# Substitutions in a minibinder against a blue copper protein

Our target is a blue (type 1) copper domain-containing protein from Pseudomonadota.

Target sequence: MKTFKPDPRRRLILSAGGGLLLSAIVFRRANAADEIEIAMSGTPTGSDVWFRPNGLWVKRGQAVRWVNRDVGNVHTTTAYHPDNHKPLRMPKSAHAWDSGYLLPNESFVVTFQETGVYDYFCTPHEHAGMVGRIVVGEVDAAERPYADTDAQLPAVAVAGFPDIASILKTKR

Starting minibinder: MSVKIVNISVEFKGKDKVTDDDAEDEFLEILKEKGLLDEDAEIEMDIVRRGNRLVVIAFADGNDVFNLNVKLVKR

Predicted structure:
Amino acid sequence: MKTFKPDPRRRLILSAGGGLLLSAIVFRRANAADEIEIAMSGTPTGSDVWFRPNGLWVKRGQAVRWVNRDVGNVHTTTAYHPDNHKPLRMPKSAHAWDSGYLLPNESFVVTFQETGVYDYFCTPHEHAGMVGRIVVGEVDAAERPYADTDAQLPAVAVAGFPDIASILKTKR
Amino acid sequence: MSVKIVNISVEFKGKDKVTDDDAEDEFLEILKEKGLLDEDAEIEMDIVRRGNRLVVIAFADGNDVFNLNVKLVKR
Repeated sequence: MKTFKPDPRRRLILSAGGGLLLSAIVFRRANAADEIEIAMSGTPTGSDVWFRPNGLWVKRGQAVRWVNRDVGNVHTTTAYHPDNHKPLRMPKSAHAWDSGYLLPNESFVVTFQETGVYDYFCTPHEHAGMVGRIVVGEVDAAERPYADTDAQLPAVAVAGFPDIASILKTKR
Repeated sequence: MSVKIVNISVEFKGKDKVTDDDAEDEFLEILKEKGLLDEDAEIEMDIVRRGNRLVVIAFADGNDVFNLNVKLVKR
């Protein structure tokens, strides 16, 4: 029986490893692995709706994903900003966002670069008090960046923002 | 004084398409038949489409929110 000596320099690797060859070159950044989730939720009867958590602290550069977990409703995540026809309740230098309508199981991601306090709401449910607050980076626990009353918002929305001190206690 | 949130689900059988106007007109009739709107109520509607599903969202008198969740069934 004759012995065979394959060329060891590489050919077996190429024939075996369609995945070895060039897929090792491509590692795409996995945005989902570093994301913090906020659920958009509601009661089965539709009588109440909310963000959970409705107050969140994140470091600068953190991605946040809103996921609609409410099978009965569409929801949005929408910043309080003049581009959204609302008063400014976020850092002036930061970019506003508006997901548009998210159906059940749909999601939307924002990455937060600018330090400050970001107030947001669900467009169809602002008058139901569906609001949230994200504190980005190092913010003074005593800071009150936005008025306690605002004639341009429903009173139930203004009342729904968690205070900054409470959010800062949730830092990890 | 709480805002009303109401969700209604229907199937539109025998159709694989419905226009925005037809869906909005049907939803308005449903809301009136169920006594959820006065005849002269001011409403705004939006539509979201995803494959064979659409949602019609109605805002009545500035505060109440009604959803019509529609599934289109070809037969």

Every structure and outcome here is a computed prediction, and none has been tested experimentally.

## N7Y and F59M

Introduced together, N7Y and F59M are predicted to impair binding severely. The binder's Asn7 originally hydrogen-bonds to the backbone of target Gly72, and its Phe59 rests on target Pro124. The mutant has no reliable placement, so we cannot apportion blame.

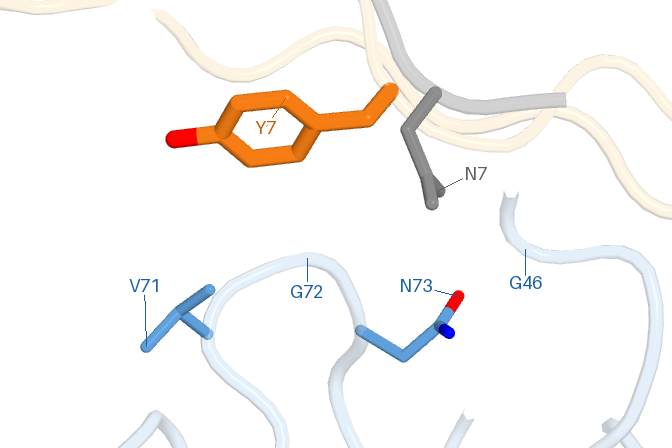
N7Y overlaid on the earlier pose near target Gly46 and Val71 to Asn73, with the old side chain gray, the new orange and target residues blue. In every panel, a dashed line is a polar contact in that particular model; some don't hold up in repeat predictions, and the text doesn't count them.

## I5S

The I5S mutant is expected to associate less readily than the incumbent, our best design so far. Serine gains hydrogen bonds to the target's Gly46, Ser47 and His125, but surrenders isoleucine's packing against Val49 and His125. Nonpolar bulk seems more valuable here.

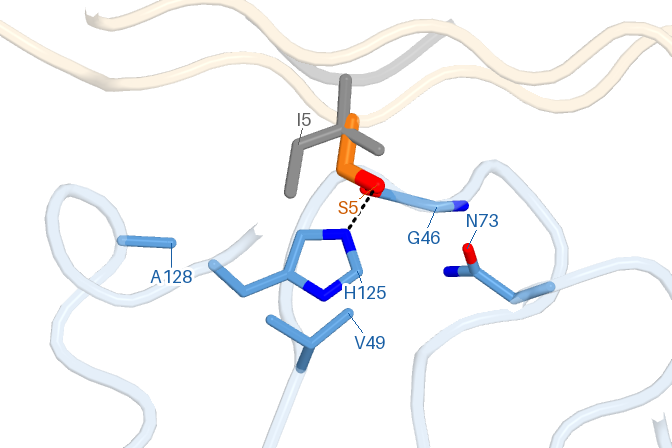
I5S with target Gly46, Val49 and His125.

## R75E

Next comes R75E, which neither helps nor hurts predicted binding. Neither side chain keeps contact with the target, which probably explains why reversing this terminal charge matters so little.

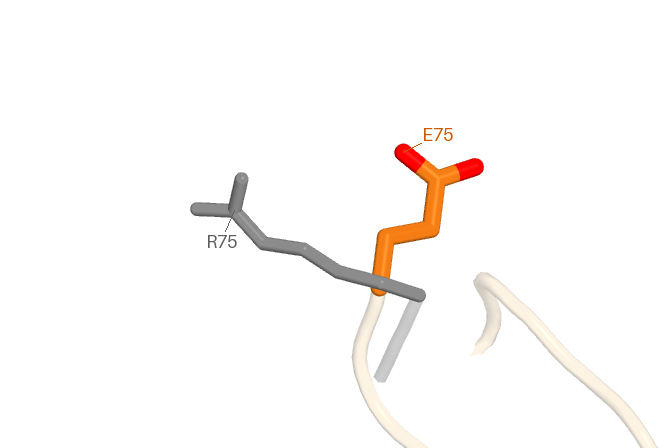
R75E, with the old binder overlaid on the new pose and no target residue close enough to draw.

## V6A

The outcome of V6A is a predicted gain, and we have a new incumbent. Valine makes no lasting contact, while alanine just grazes the target's Thr45 and Gly46. The binder shifts, bringing its Arg53 against target Leu103 and letting its Asn69 hydrogen-bond to the backbone of target Gly72. Perhaps a smaller side chain lets the first strand settle better.

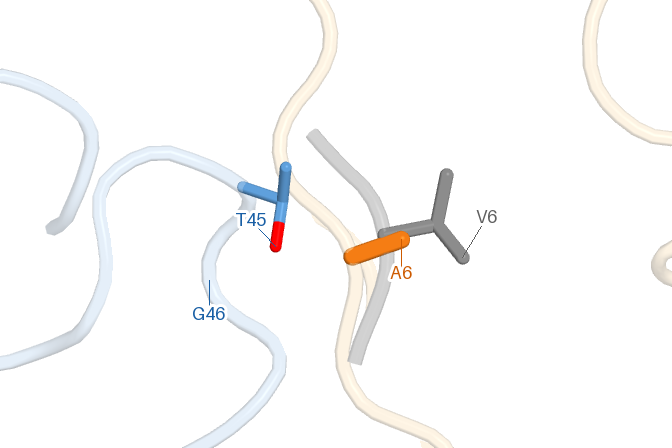
V6A with target Thr45 and Gly46.

## A6Y

In this binder, A6Y sharply impairs modelled binding. Tyrosine loses alanine's light contacts, and the binder's Asn63 lets go of target His127. The trend across alanine, valine and tyrosine suggests that position 6 should be small.

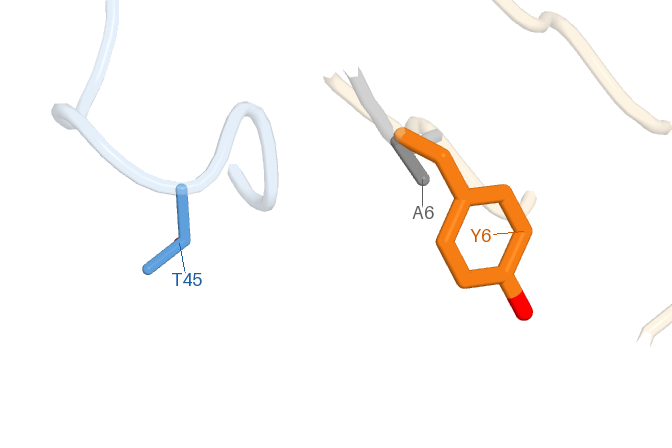
A6Y near target Thr45, with the old binder overlaid on the new pose.

## N67I

The N67I mutant is predicted to associate more readily, and becomes the incumbent. As the pose shifts, a hydrogen bond to target Asn73 gives way to packing on Asn73 and Val74. Isoleucine suits a strand, and plausibly covers that valine better.

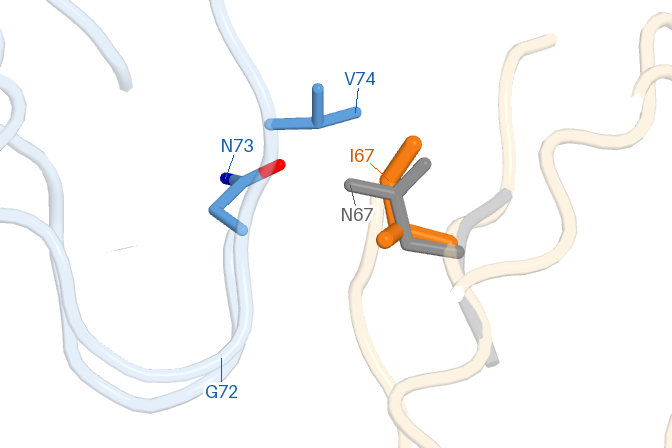
N67I near target Gly72, Asn73 and Val74, with the old binder overlaid on the new pose.

## N7K

We turn to N7K, which hurts computed binding. Lysine keeps asparagine's backbone pairing with target Thr45, adding hydrogen bonds to the Thr43 and Val71 backbones and a salt bridge to Asp70. Those gains do not explain the result, though the binder does move, and its Ile5 leaves target Ser47.

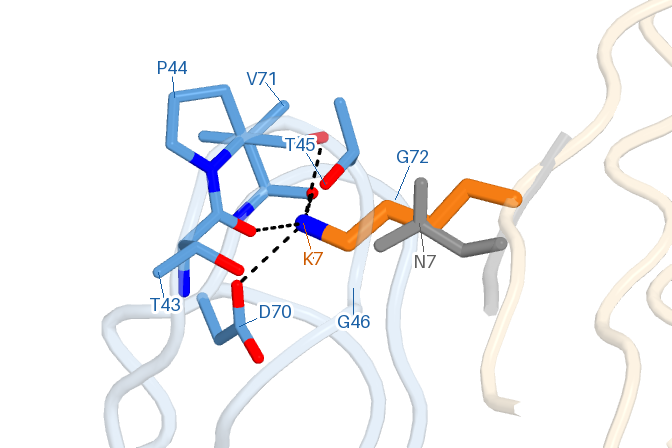
N7K with target Thr43 to Gly46 and Asp70 to Gly72.

## D40E, E44Y and N69V

Together, D40E, E44Y and N69V bring a large predicted loss. Position 40 stays out of contact, position 44 trades a brush with target Pro8 for packing on Lys2 and Lys5, and position 69 remains on Gly72. The shift pulls the binder's Ile5 off target Ser47 and Val49. That may be the cost, but we cannot single out a substitution.

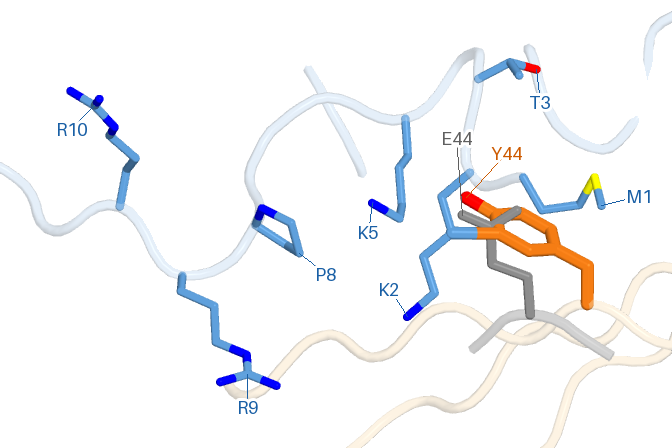
E44Y with target Lys2, Lys5 and Pro8.

## I5T

When introduced, I5T weakens predicted binding. Isoleucine by now packs against the target's Ser47, Asp48, Val49 and Ala128, whereas threonine offers only a hydrogen bond to the Gly46 backbone. The binder also moves, and its Arg53 releases target Leu103 and Glu106. As with serine, polarity seems a poor exchange for packing.

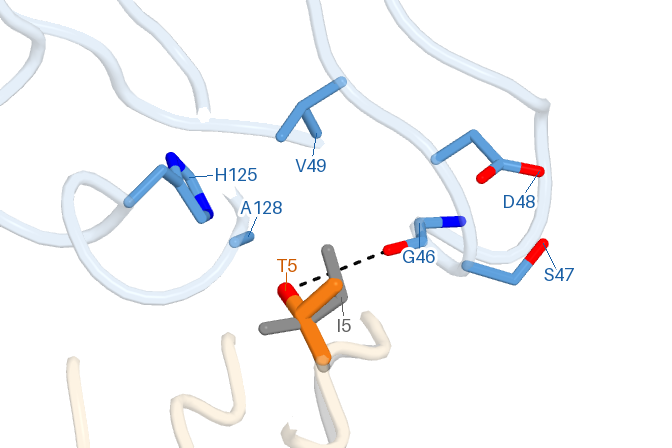
I5T with target Gly46 to Val49 and Ala128.

## E24M, K32I and R50L

The mutant carrying E24M, K32I and R50L is expected to associate far less readily. In the incumbent, Glu24 skims target Arg9 and Lys32 rests on target Phe4. Arg50 does more, engaging the target's Tyr101 backbone, Leu103 and Glu106. Leucine cannot replace its hydrogen bond or salt bridge, but with several changes and no trustworthy pose, it is only a suspect.

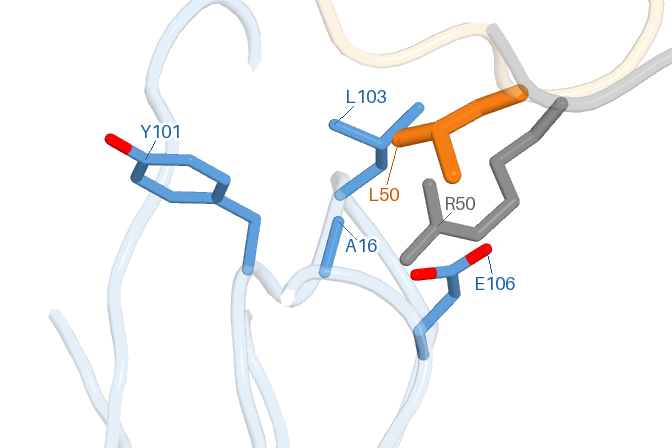
R50L overlaid on the earlier pose near target Tyr101, Leu103 and Glu106.

## K32R

Now take K32R, which leaves modelled binding about the same. The pose shifts, position 32 leaves target Phe4, and the binder's Arg50 stops packing on target Glu106. These contacts appear dispensable.

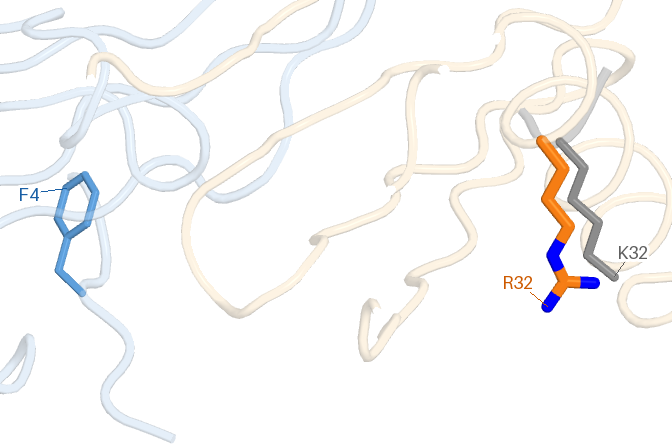
K32R with target Phe4.

## K32R and R53P

The outcome of K32R with R53P is a steep predicted loss. Since K32R alone is neutral, proline is the likely cause. It removes Arg53's packing on target Leu103, hydrogen bond to the Pro104 backbone and salt bridge to Glu106. Lacking a backbone NH, proline may also distort the strand. In the shifted pose, the binder's Ile5 leaves target Ser47 and its Asn7 leaves target Thr45.

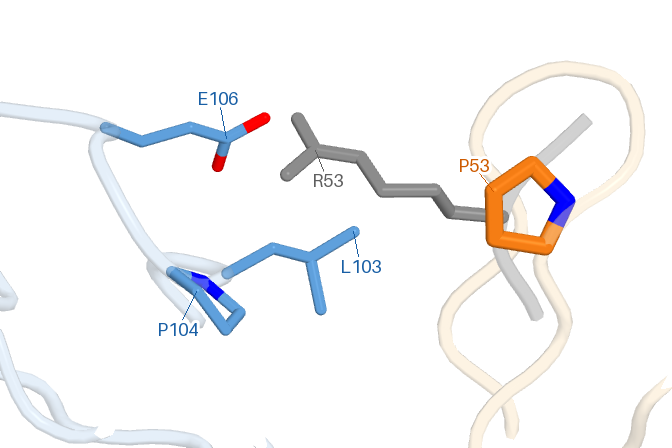
R53P with target Leu103, Pro104 and Glu106.

## E24K

On its own, E24K is predicted to impair binding. A faint contact with target Arg9 disappears and the binder moves. Charge repulsion is possible, though so little contact is thin evidence.

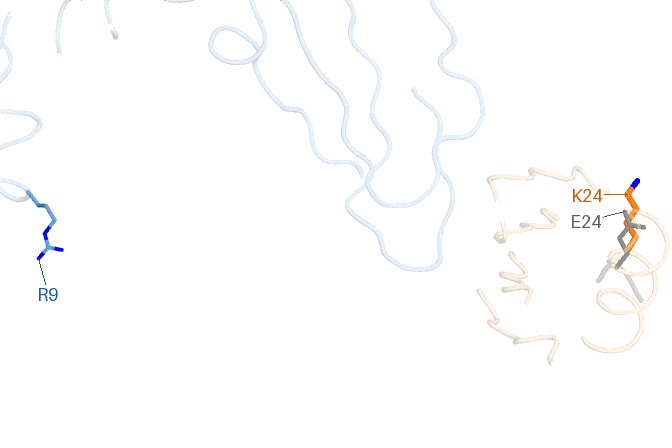
E24K with target Arg9.

## N7K and D25N

The mutant with N7K and D25N is expected to associate more readily, and takes over as incumbent. Lys7 again reaches the target's Thr43, Val71 and Asp70, while Asn25 gives up aspartate's salt bridge to target Lys2. Remember that N7K alone fares worse, so D25N makes the difference in this pairing. Releasing that tether may allow a better pose, as the binder's Ile5 now stays on target Ser47. We have no result for D25N alone.

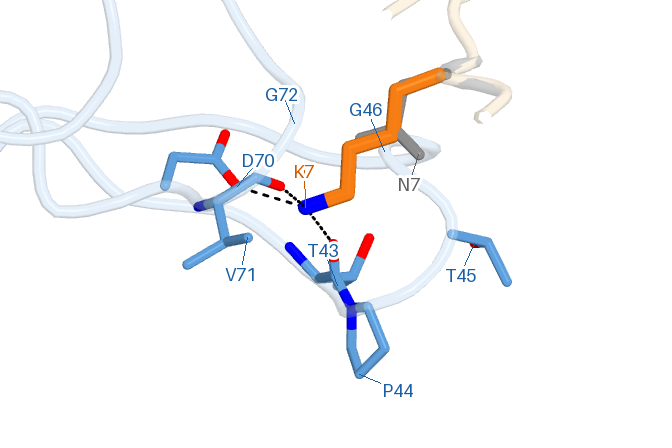
N7K in the double mutant, with target Thr43 to Gly46, Asp70 and Val71.

## S2R, V3A and V55A

Next we combine S2R, V3A and V55A, which help predicted binding and are carried forward. Where serine has no stable contact, Arg2 forms a salt bridge with target Asp48 and hydrogen-bonds to the Ser47 and Ala128 backbones. Position 3 stays on target His127 and adds a backbone hydrogen bond, while position 55 loosens its contact with target Leu103. The new bonds could explain the gain, but no substitution is isolated.

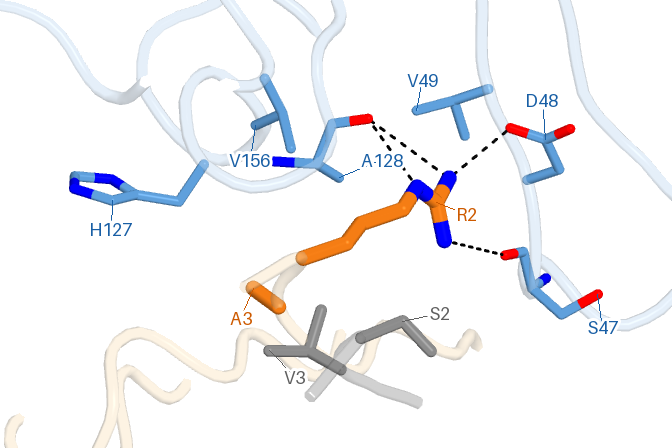
S2R and V3A with target Ser47, Asp48, His127 and Ala128.

## R2K, I47V and R53Q

The outcome of R2K, I47V and R53Q is no real change in predicted binding, so the incumbent stays. In a shifted pose, the binder's Lys2 keeps the salt bridge to target Asp48 without arginine's backbone hydrogen bonds. Position 47 loses a marginal contact with target Leu14. Gln53 merely brushes target Leu103 and Pro104 and has no salt bridge, suggesting that proline's earlier penalty owes more to backbone disruption than to lost charge.

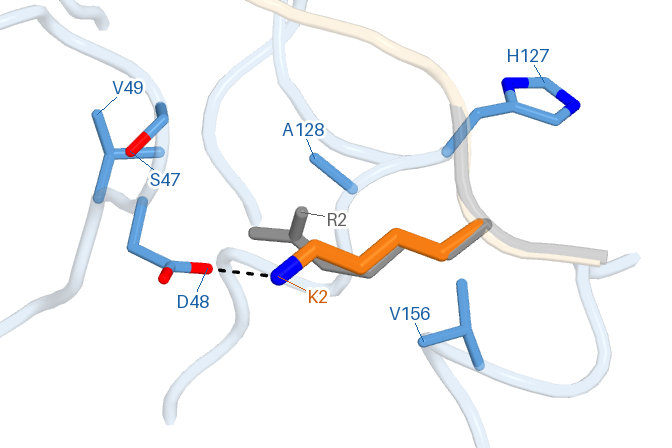
R2K with target Ser47, Asp48 and Ala128.

## What this target wants

The best design carries S2R, V3A, V6A, N7K, D25N, V55A and N67I. It is predicted to bind far better than the start, with a confidently modelled interface.

Final minibinder: MRAKIAKISVEFKGKDKVTDDDAENEFLEILKEKGLLDEDAEIEMDIVRRGNRLAVIAFADGNDVFILNVKLVKR

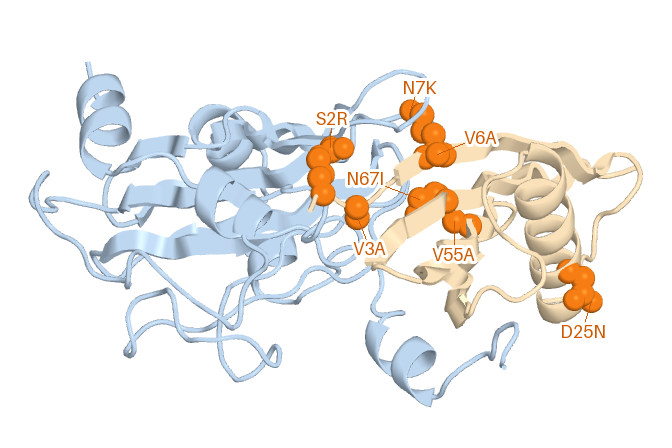
The final complex, with the target pale blue, the binder pale orange and side chains that differ from the start as orange spheres.

The predictions favor nonpolar packing from the binder's strands: isoleucine at 5 against target Val49 and Ala128, and isoleucine at 67 against target Asn73 and Val74, with a small residue at 6. The binder's Asp46, Val48 and Ile57 meet target Tyr101, and its Phe59 and Val65 cover target Pro124, though none is tested individually.

Around this core, the favored designs place positive side chains near the target's acids: arginine or lysine at 2 for Asp48, Arg50 for Glu106, and Lys7 for Asp70, the last favored only alongside Asn25. The models argue against small polar residues at 5, bulk at 6, lysine at 24 and proline at 53, and against assuming that extra hydrogen bonds will repay lost packing.